# Shaping a nanobody against ribosomal protein eL31

A lone histidine sits in the site we are looking at, sharing the surface with phenylalanines and a good many acidic side chains. It belongs to our target, the large ribosomal subunit protein eL31 of Halobacterium salinarum.

Here is the target: MSASEFDDRFVTVPLRDVTKVPSHERAGEAMNIIRQHLAKQFAVDEDAVRLDPSINDAVWSEGNNNPPRKLRVHAGSFAEDGETVVEADYEG

And here is our starting binder, a nanobody: EVQLVESGGGLVQPGRSLTLSCAASGFTIRNRLMGWYRQAPGKQRELVAAIRLQTTSYADSVKGRFTISRDNAKNSIYLQMNSLRPEDTALYYCAAYDWRIDEDYWGQGTQVTVSS

Co-folded model of the target and the binder:
Amino acid sequence: MSASEFDDRFVTVPLRDVTKVPSHERAGEAMNIIRQHLAKQFAVDEDAVRLDPSINDAVWSEGNNNPPRKLRVHAGSFAEDGETVVEADYEG
Amino acid sequence: EVQLVESGGGLVQPGRSLTLSCAASGFTIRNRLMGWYRQAPGKQRELVAAIRLQTTSYADSVKGRFTISRDNAKNSIYLQMNSLRPEDTALYYCAAYDWRIDEDYWGQGTQVTVSS
Repeated sequence: MSASEFDDRFVTVPLRDVTKVPSHERAGEAMNIIRQHLAKQFAVDEDAVRLDPSINDAVWSEGNNNPPRKLRVHAGSFAEDGETVVEADYEG
Repeated sequence: EVQLVESGGGLVQPGRSLTLSCAASGFTIRNRLMGWYRQAPGKQRELVAAIRLQTTSYADSVKGRFTISRDNAKNSIYLQMNSLRPEDTALYYCAAYDWRIDEDYWGQGTQVTVSS
């Protein structure tokens, strides 16, 4: 299971742009920003990014109005039936 | 200390099933890339199945017959092998990938022999 087919790493996703939406929408916007950031980092479509529930838990841990300013996630690519998917989770 | 301990191998007739188990210690497996490899005499070791989080992958030769799964509470992965064939005969290894140092950890292997 060498790195040639698997590209795991920590990625720190800045989340300050959540302030551009109303406060009650900020946790949901944080999830969107994380997905978009990872899609760009791994050069895949957003619908190829799978976010583990642990990321959602981390974003919502202070309530919908108070997501963190940034979140460090563990992410890696994985070939599934000839297509690249990206899976990410939070190890905090 | 990292350890992987396989079990469940044996001698079975073609068409039968076996379940292999791999118990991990020294690290948590939930988000770790893990898998089963096999090596038949005179052949190169090959990846059979891999799992990470919600994603699984299989060698073409076992798709539809083998299923990898993970039980986080038991810190273990499994390989359900159905419709076994003589060509599935091999030493089966559990492996875990440590991406931080780009190294694999291996178990000692469990033998599966499919013969009439």

Every structure and outcome that follows is a prediction, and none comes from an experiment. Residues are numbered sequentially along each chain, without an antibody scheme.

At the start, the binder's CDR1 reaches target acids through Arg30 and Asn31, and a hydrophobic patch through Leu33. In CDR2, Arg52 bridges target Asp8 and Glu87. In CDR3, Trp99 lies against that target histidine, His74. We compare each design with the best so far, which we call the reference.

Design 1. We swap binder Leu33 to Phe, and the result outperforms the start in silico. Both side chains rest against target Met1, Phe6 and Phe78, so the larger ring may simply fill this patch better here. Elsewhere, binder Arg32 gains a salt bridge to target Glu91. Phe33 enters the reference.

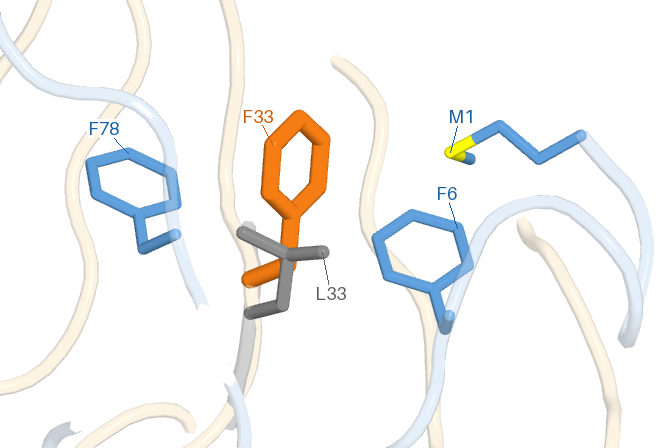
Binder Leu33 to Phe, with the old side chain gray, the new one orange, and target Met1, Phe6 and Phe78 blue. Here and below, any dashes link polar atoms that lie close in one sampled model; a bond that most other predictions lack is treated as absent in the text.

Design 2. Ala50 to Met, together with Thr55 to Ile, ranks lower. Met50 reaches target Phe6, but binder Phe33 and Arg52 lose touch with target Phe78. Isoleucine also lacks the hydroxyl with which Thr55 hydrogen-bonds to target Arg50 and Glu87. Crowding, lost polar contacts or both could be responsible.

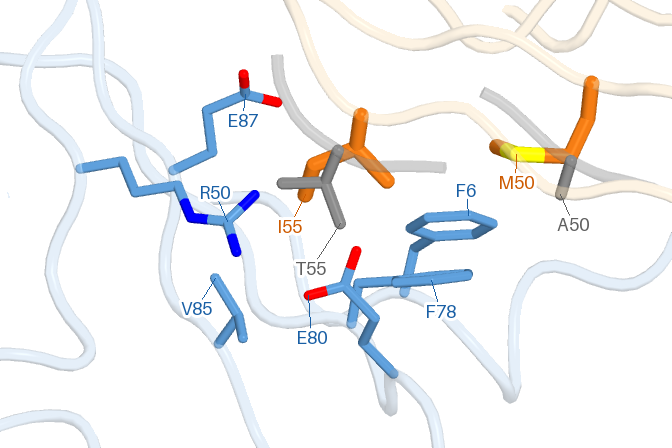
Binder Ala50 to Met and Thr55 to Ile, with target Phe6, Arg50, Phe78 and Glu87.

Design 3. Arg30 to Tyr with Phe33 to Leu ranks far worse. Arg30 forms salt bridges with target Asp52 and Asp89, whereas neutral tyrosine only touches and hydrogen-bonds to Asp52. Leucine keeps the same hydrophobic partners but undoes our earlier gain, so the missing charge is probably just part of the cost.

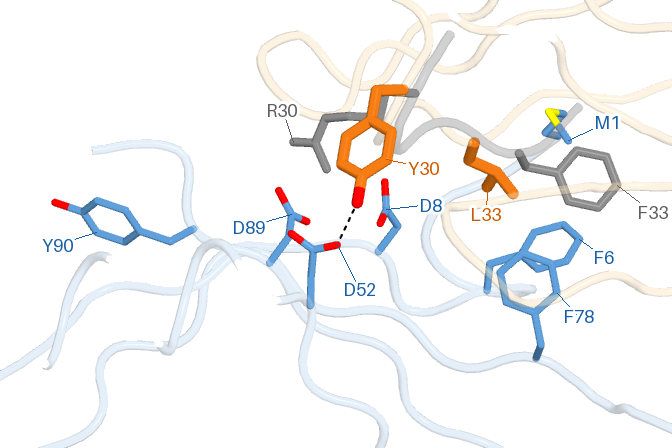
Binder Arg30 to Tyr and Phe33 to Leu, with target Phe6, Asp52, Phe78 and Asp89.

Design 4. Next come Gln54 to His and Tyr97 to His, and the pair ranks higher. His54 keeps the backbone hydrogen bond to target Glu87 and adds contact with Asp52. His97 stays against target Phe6 but leaves Met1, which binder Ala95 now meets. We cannot divide the credit, and both histidines go forward.

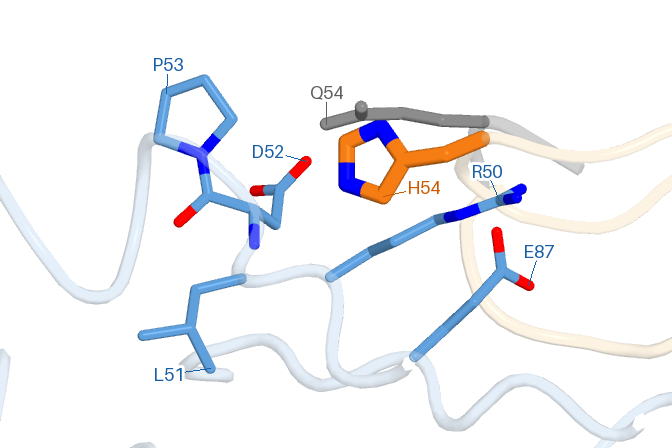
Binder Gln54 to His, near target Arg50, Asp52 and Glu87.

Design 5. His54 to Glu underperforms the new reference in silico. The backbone bond to target Glu87 survives, but the contact with Asp52 goes. A carboxylate so near these target acids is plausibly repelled.

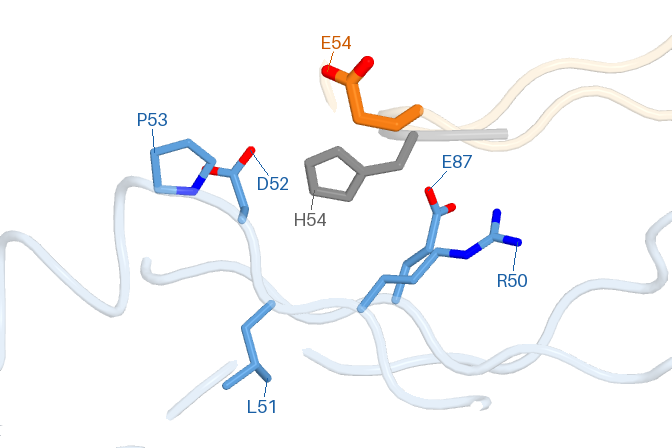
Binder His54 to Glu, near target Arg50, Asp52 and Glu87.

Design 6. With Thr55 to Lys and Asp104 to Gln, the design ranks far lower. In the reference, Thr55 nestles among target Arg50, Phe78, Glu80 and Glu87, hydrogen-bonding to the last, while Asp104 touches target Met1. No reliable binding arrangement emerges for the variant, so a poor fit of lysine in threonine's compact space is only a guess.

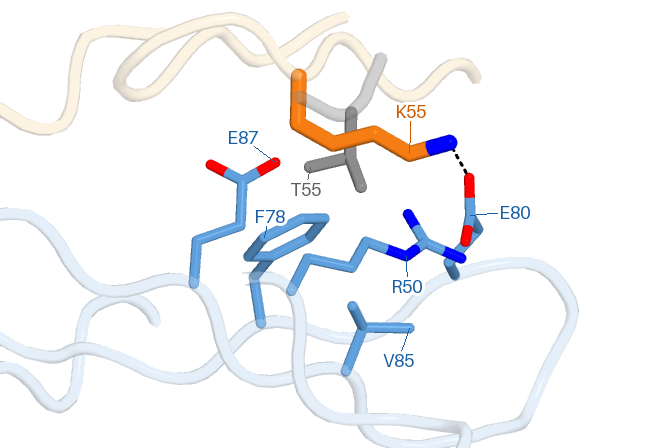
Binder Thr55 to Lys, with target Arg50, Phe78, Glu80 and Glu87.

Design 7. Phe33 to Val plus Tyr105 to Leu ranks far worse. Valine touches target Ala3 and Phe6 but no longer reaches Met1 or Phe78. Tyr105 only grazes target Met1, and leucine there finds no lasting partner. An underfilled hydrophobic patch seems the likelier cause, though the swaps are not separated.

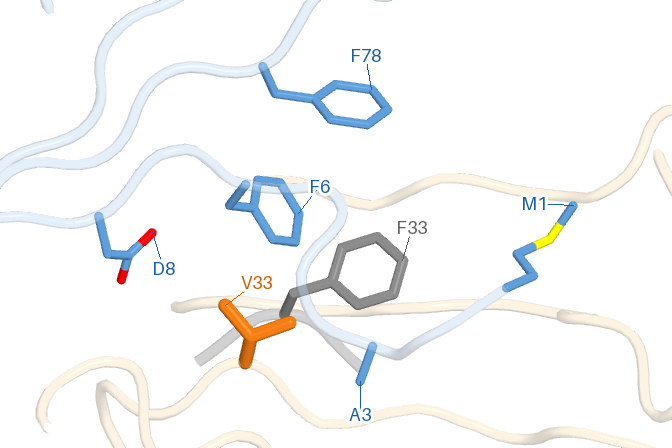
Binder Phe33 to Val, with target Met1, Ala3, Phe6 and Phe78.

Design 8. We change Arg30 to Lys, and the design ranks lower. The charge is the same, yet the salt bridges to target Asp52 and Asp89 disappear, with nothing stable in their place. In this arrangement, arginine's longer reach and broad guanidinium group may be what spans those acids.

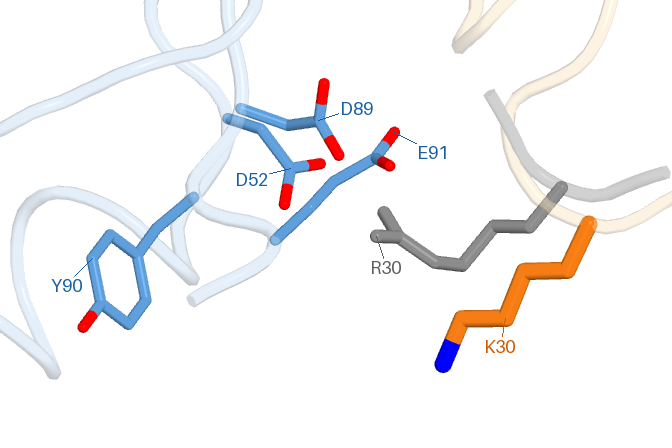
Binder Arg30 to Lys, with target Asp52, Asp89 and Glu91.

Design 9. Asn31 to Tyr and Leu53 to Asn together underperform badly in silico. In the reference, Asn31 touches target His74 and hydrogen-bonds to Asp89 and Glu91, while Leu53 lies along target Glu87 and Asp89. The variant cannot be placed with confidence. A bulky ring at 31 or lost packing at 53 might disturb this network.

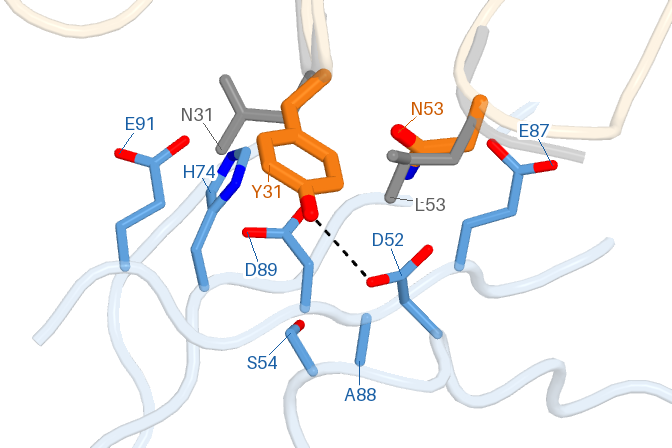
Binder Asn31 to Tyr and Leu53 to Asn, with target His74, Glu87, Asp89 and Glu91.

Design 10. His97 to Tyr with Trp99 to Tyr ranks far lower. Position 97 moves from target Phe6 to Met1, Ala3 and Asp8. Tyr99 keeps tryptophan's contacts with target Asp8, Phe10 and His74, loses Arg9, and hydrogen-bonds to Glu91 instead of His74. These exchanges do not clearly explain so large a drop.

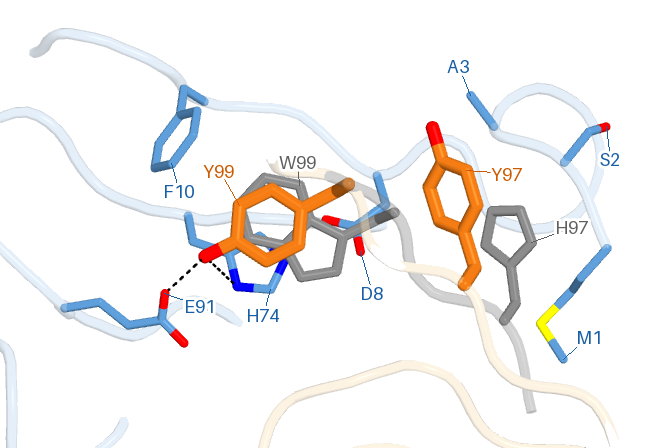
Binder His97 to Tyr and Trp99 to Tyr, with target Met1, Asp8, Phe10, His74 and Glu91.

Design 11. Phe33 to Leu with Trp99 to Tyr outperforms the reference in silico. Leu33 holds target Met1, Phe6 and Phe78 and adds Asp8, and Tyr99 again bonds to target Glu91. Binder Leu47 and Ala50 close onto target Phe6, and binder Tyr37 bonds to target Glu5, although Arg30 loses its salt bridges. Each swap has appeared in a losing pair, so its value seems to depend on its neighbours. Both join the reference.

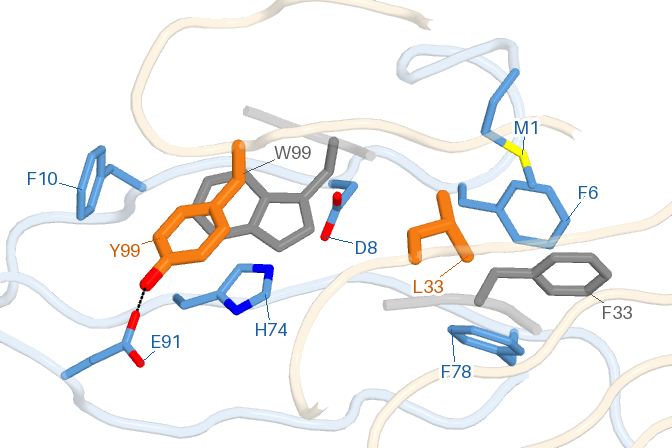
Binder Phe33 to Leu and Trp99 to Tyr, with target Phe6, Phe10, His74, Phe78 and Glu91.

Design 12. Swapping His54 to Gly and His97 to Asp gives a design that ranks far worse. In the current reference, His54 hydrogen-bonds to target Asp52, and His97 to target Asp8. We get no trustworthy structure of the new complex. Aspartate could be repelled by Asp8, and glycine could loosen CDR2.

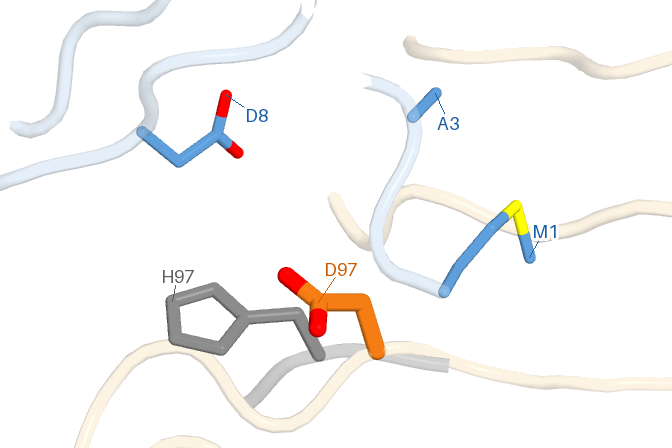
Binder His97 to Asp, with target Met1, Ala3 and Asp8.

Design 13. Leu53 to Lys ranks lower. Lysine keeps leucine's contacts with target Asp52 and Asp89 and even adds a salt bridge to Asp52, while binder Asn31 loses its hydrogen bond to Asp89. That loss, or the cost of stripping water from a charge, may outweigh the new bridge.

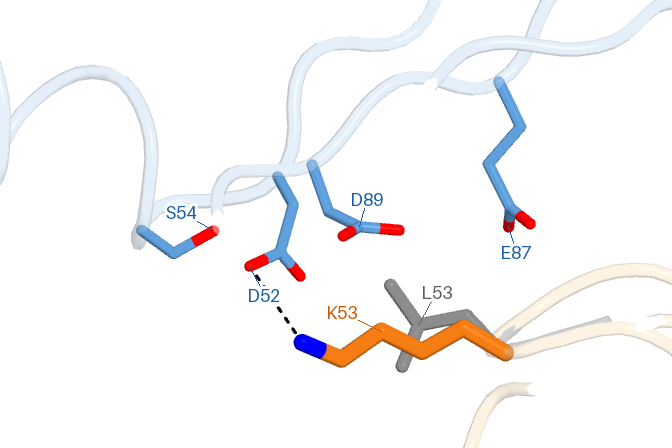
Binder Leu53 to Lys, with target Asp52, Glu87 and Asp89.

Design 14. His54 to Arg with Ala96 to Val ranks about level with the reference. Arginine retains the backbone bond to target Glu87 but drops the bond to Asp52, which suggests that the latter is dispensable. Position 96 only brushes target Met1 either way. The reference stands.

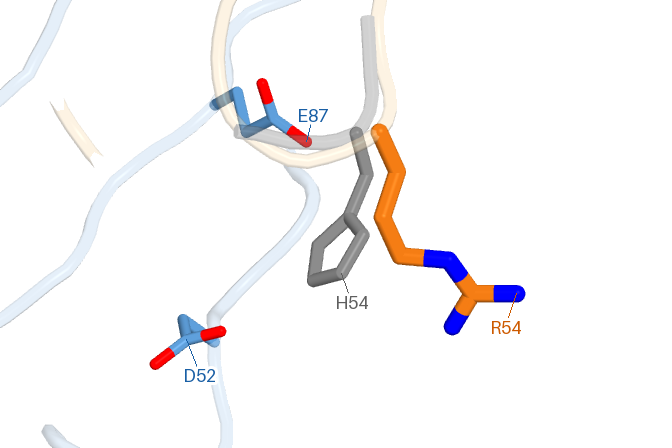
Binder His54 to Arg, with target Asp52 and Glu87.

Design 15. Asn31 to Ser and Tyr99 to Lys underperform by a wide margin in silico. The hydrogen bond from position 31 moves from target Asp89 to Glu91. Lys99 still lies along target Asp8, Phe10 and His74, but has neither a ring nor tyrosine's bond to Glu91. Binder Arg52 also loses its salt bridges to target Asp8 and Glu87, so the damage appears to spread.

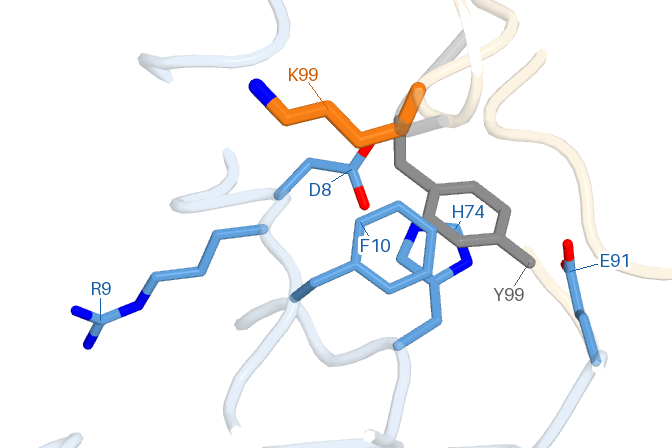
Binder Tyr99 to Lys, with target Asp8, Phe10, His74 and Glu91.

Design 16. We combine Ser57 to Gly with Arg100 to Tyr, and the result ranks worse. Glycine gives up serine's hydrogen bond to the backbone of target Ala79. Tyr100 stays on target Phe10, trades a bond to the Gly92 backbone for one to Glu91, and removes a positive charge near target Arg72. Any relief may be offset by the lost bonds and by binder Arg32 losing its bridge to Glu91.

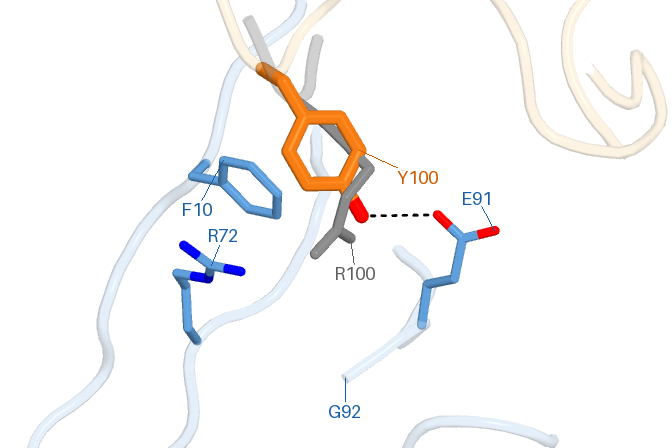
Binder Arg100 to Tyr, with target Phe10, Arg72, Glu91 and Gly92.

Design 17. Arg52 to His, paired with His97 to Asn, ranks far lower. Arg52 in the reference bridges target Asp8, Glu87 and Asp89 and lies against His74 and Phe78, while His97 bonds to target Asp8. The variant's placement is too uncertain to read, but a short, mostly neutral histidine is unlikely to replace arginine's network.

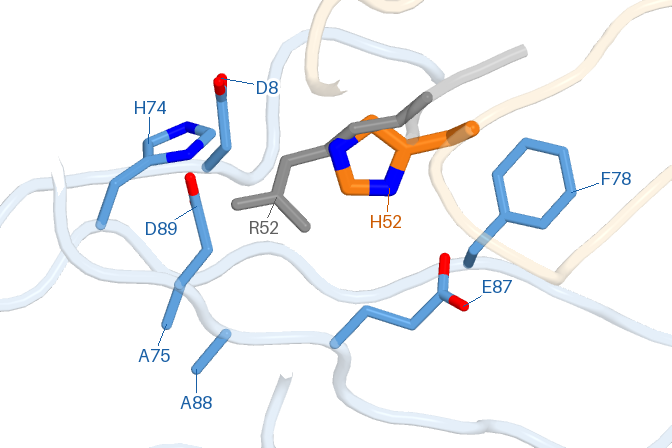
Binder Arg52 to His, with target Asp8, His74, Phe78, Glu87 and Asp89.

Design 18. Leu33 to Gln with Tyr105 to Leu ranks far worse. Glutamine leaves target Met1, Asp8 and Phe78 and hydrogen-bonds to the backbone of Glu5 and Phe6. The binder shifts, and its Leu47 and Ala50 come off target Phe6. Position 105 has no lasting contact before or after, so suspicion falls on the polar side chain at 33.

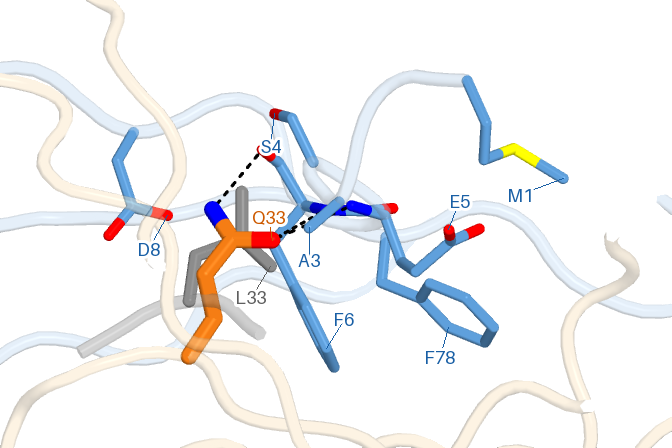
Binder Leu33 to Gln, with target Met1, Glu5, Phe6 and Phe78.

The best overall is design 11, which ranks far higher than the start and has a confidently predicted interface. It carries Gln54 to His, Tyr97 to His and Trp99 to Tyr, with position 33 back at leucine.

Here is its sequence: EVQLVESGGGLVQPGRSLTLSCAASGFTIRNRLMGWYRQAPGKQRELVAAIRLHTTSYADSVKGRFTISRDNAKNSIYLQMNSLRPEDTALYYCAAHDYRIDEDYWGQGTQVTVSS

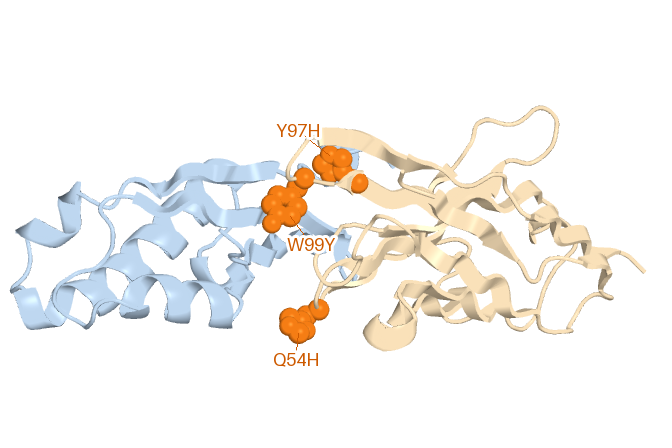
The whole final complex, with the target pale blue, the binder pale orange and the side chains that differ from the start as orange spheres.

So what does this target want? The predictions favor leucine or phenylalanine at binder position 33, depending on its neighbours, to cover target Met1, Phe6 and Phe78. They favor an aromatic ring at 99 against target Phe10 and His74, with tyrosine doing well alongside binder Leu33 and His97. Facing the target's acids, they favor Arg52 as a hub, compact hydrogen bonders at Asn31 and Thr55, leucine at 53, and histidine or perhaps arginine at 54. Arginine is preferred to lysine at 30, although its salt bridges are absent from the best design.

The predictions argue against acids at binder positions 54 and 97, small or polar residues at 33, and lysine added simply because the target is acidic. Many of these preferences rest on paired swaps, so they are best applied as combinations.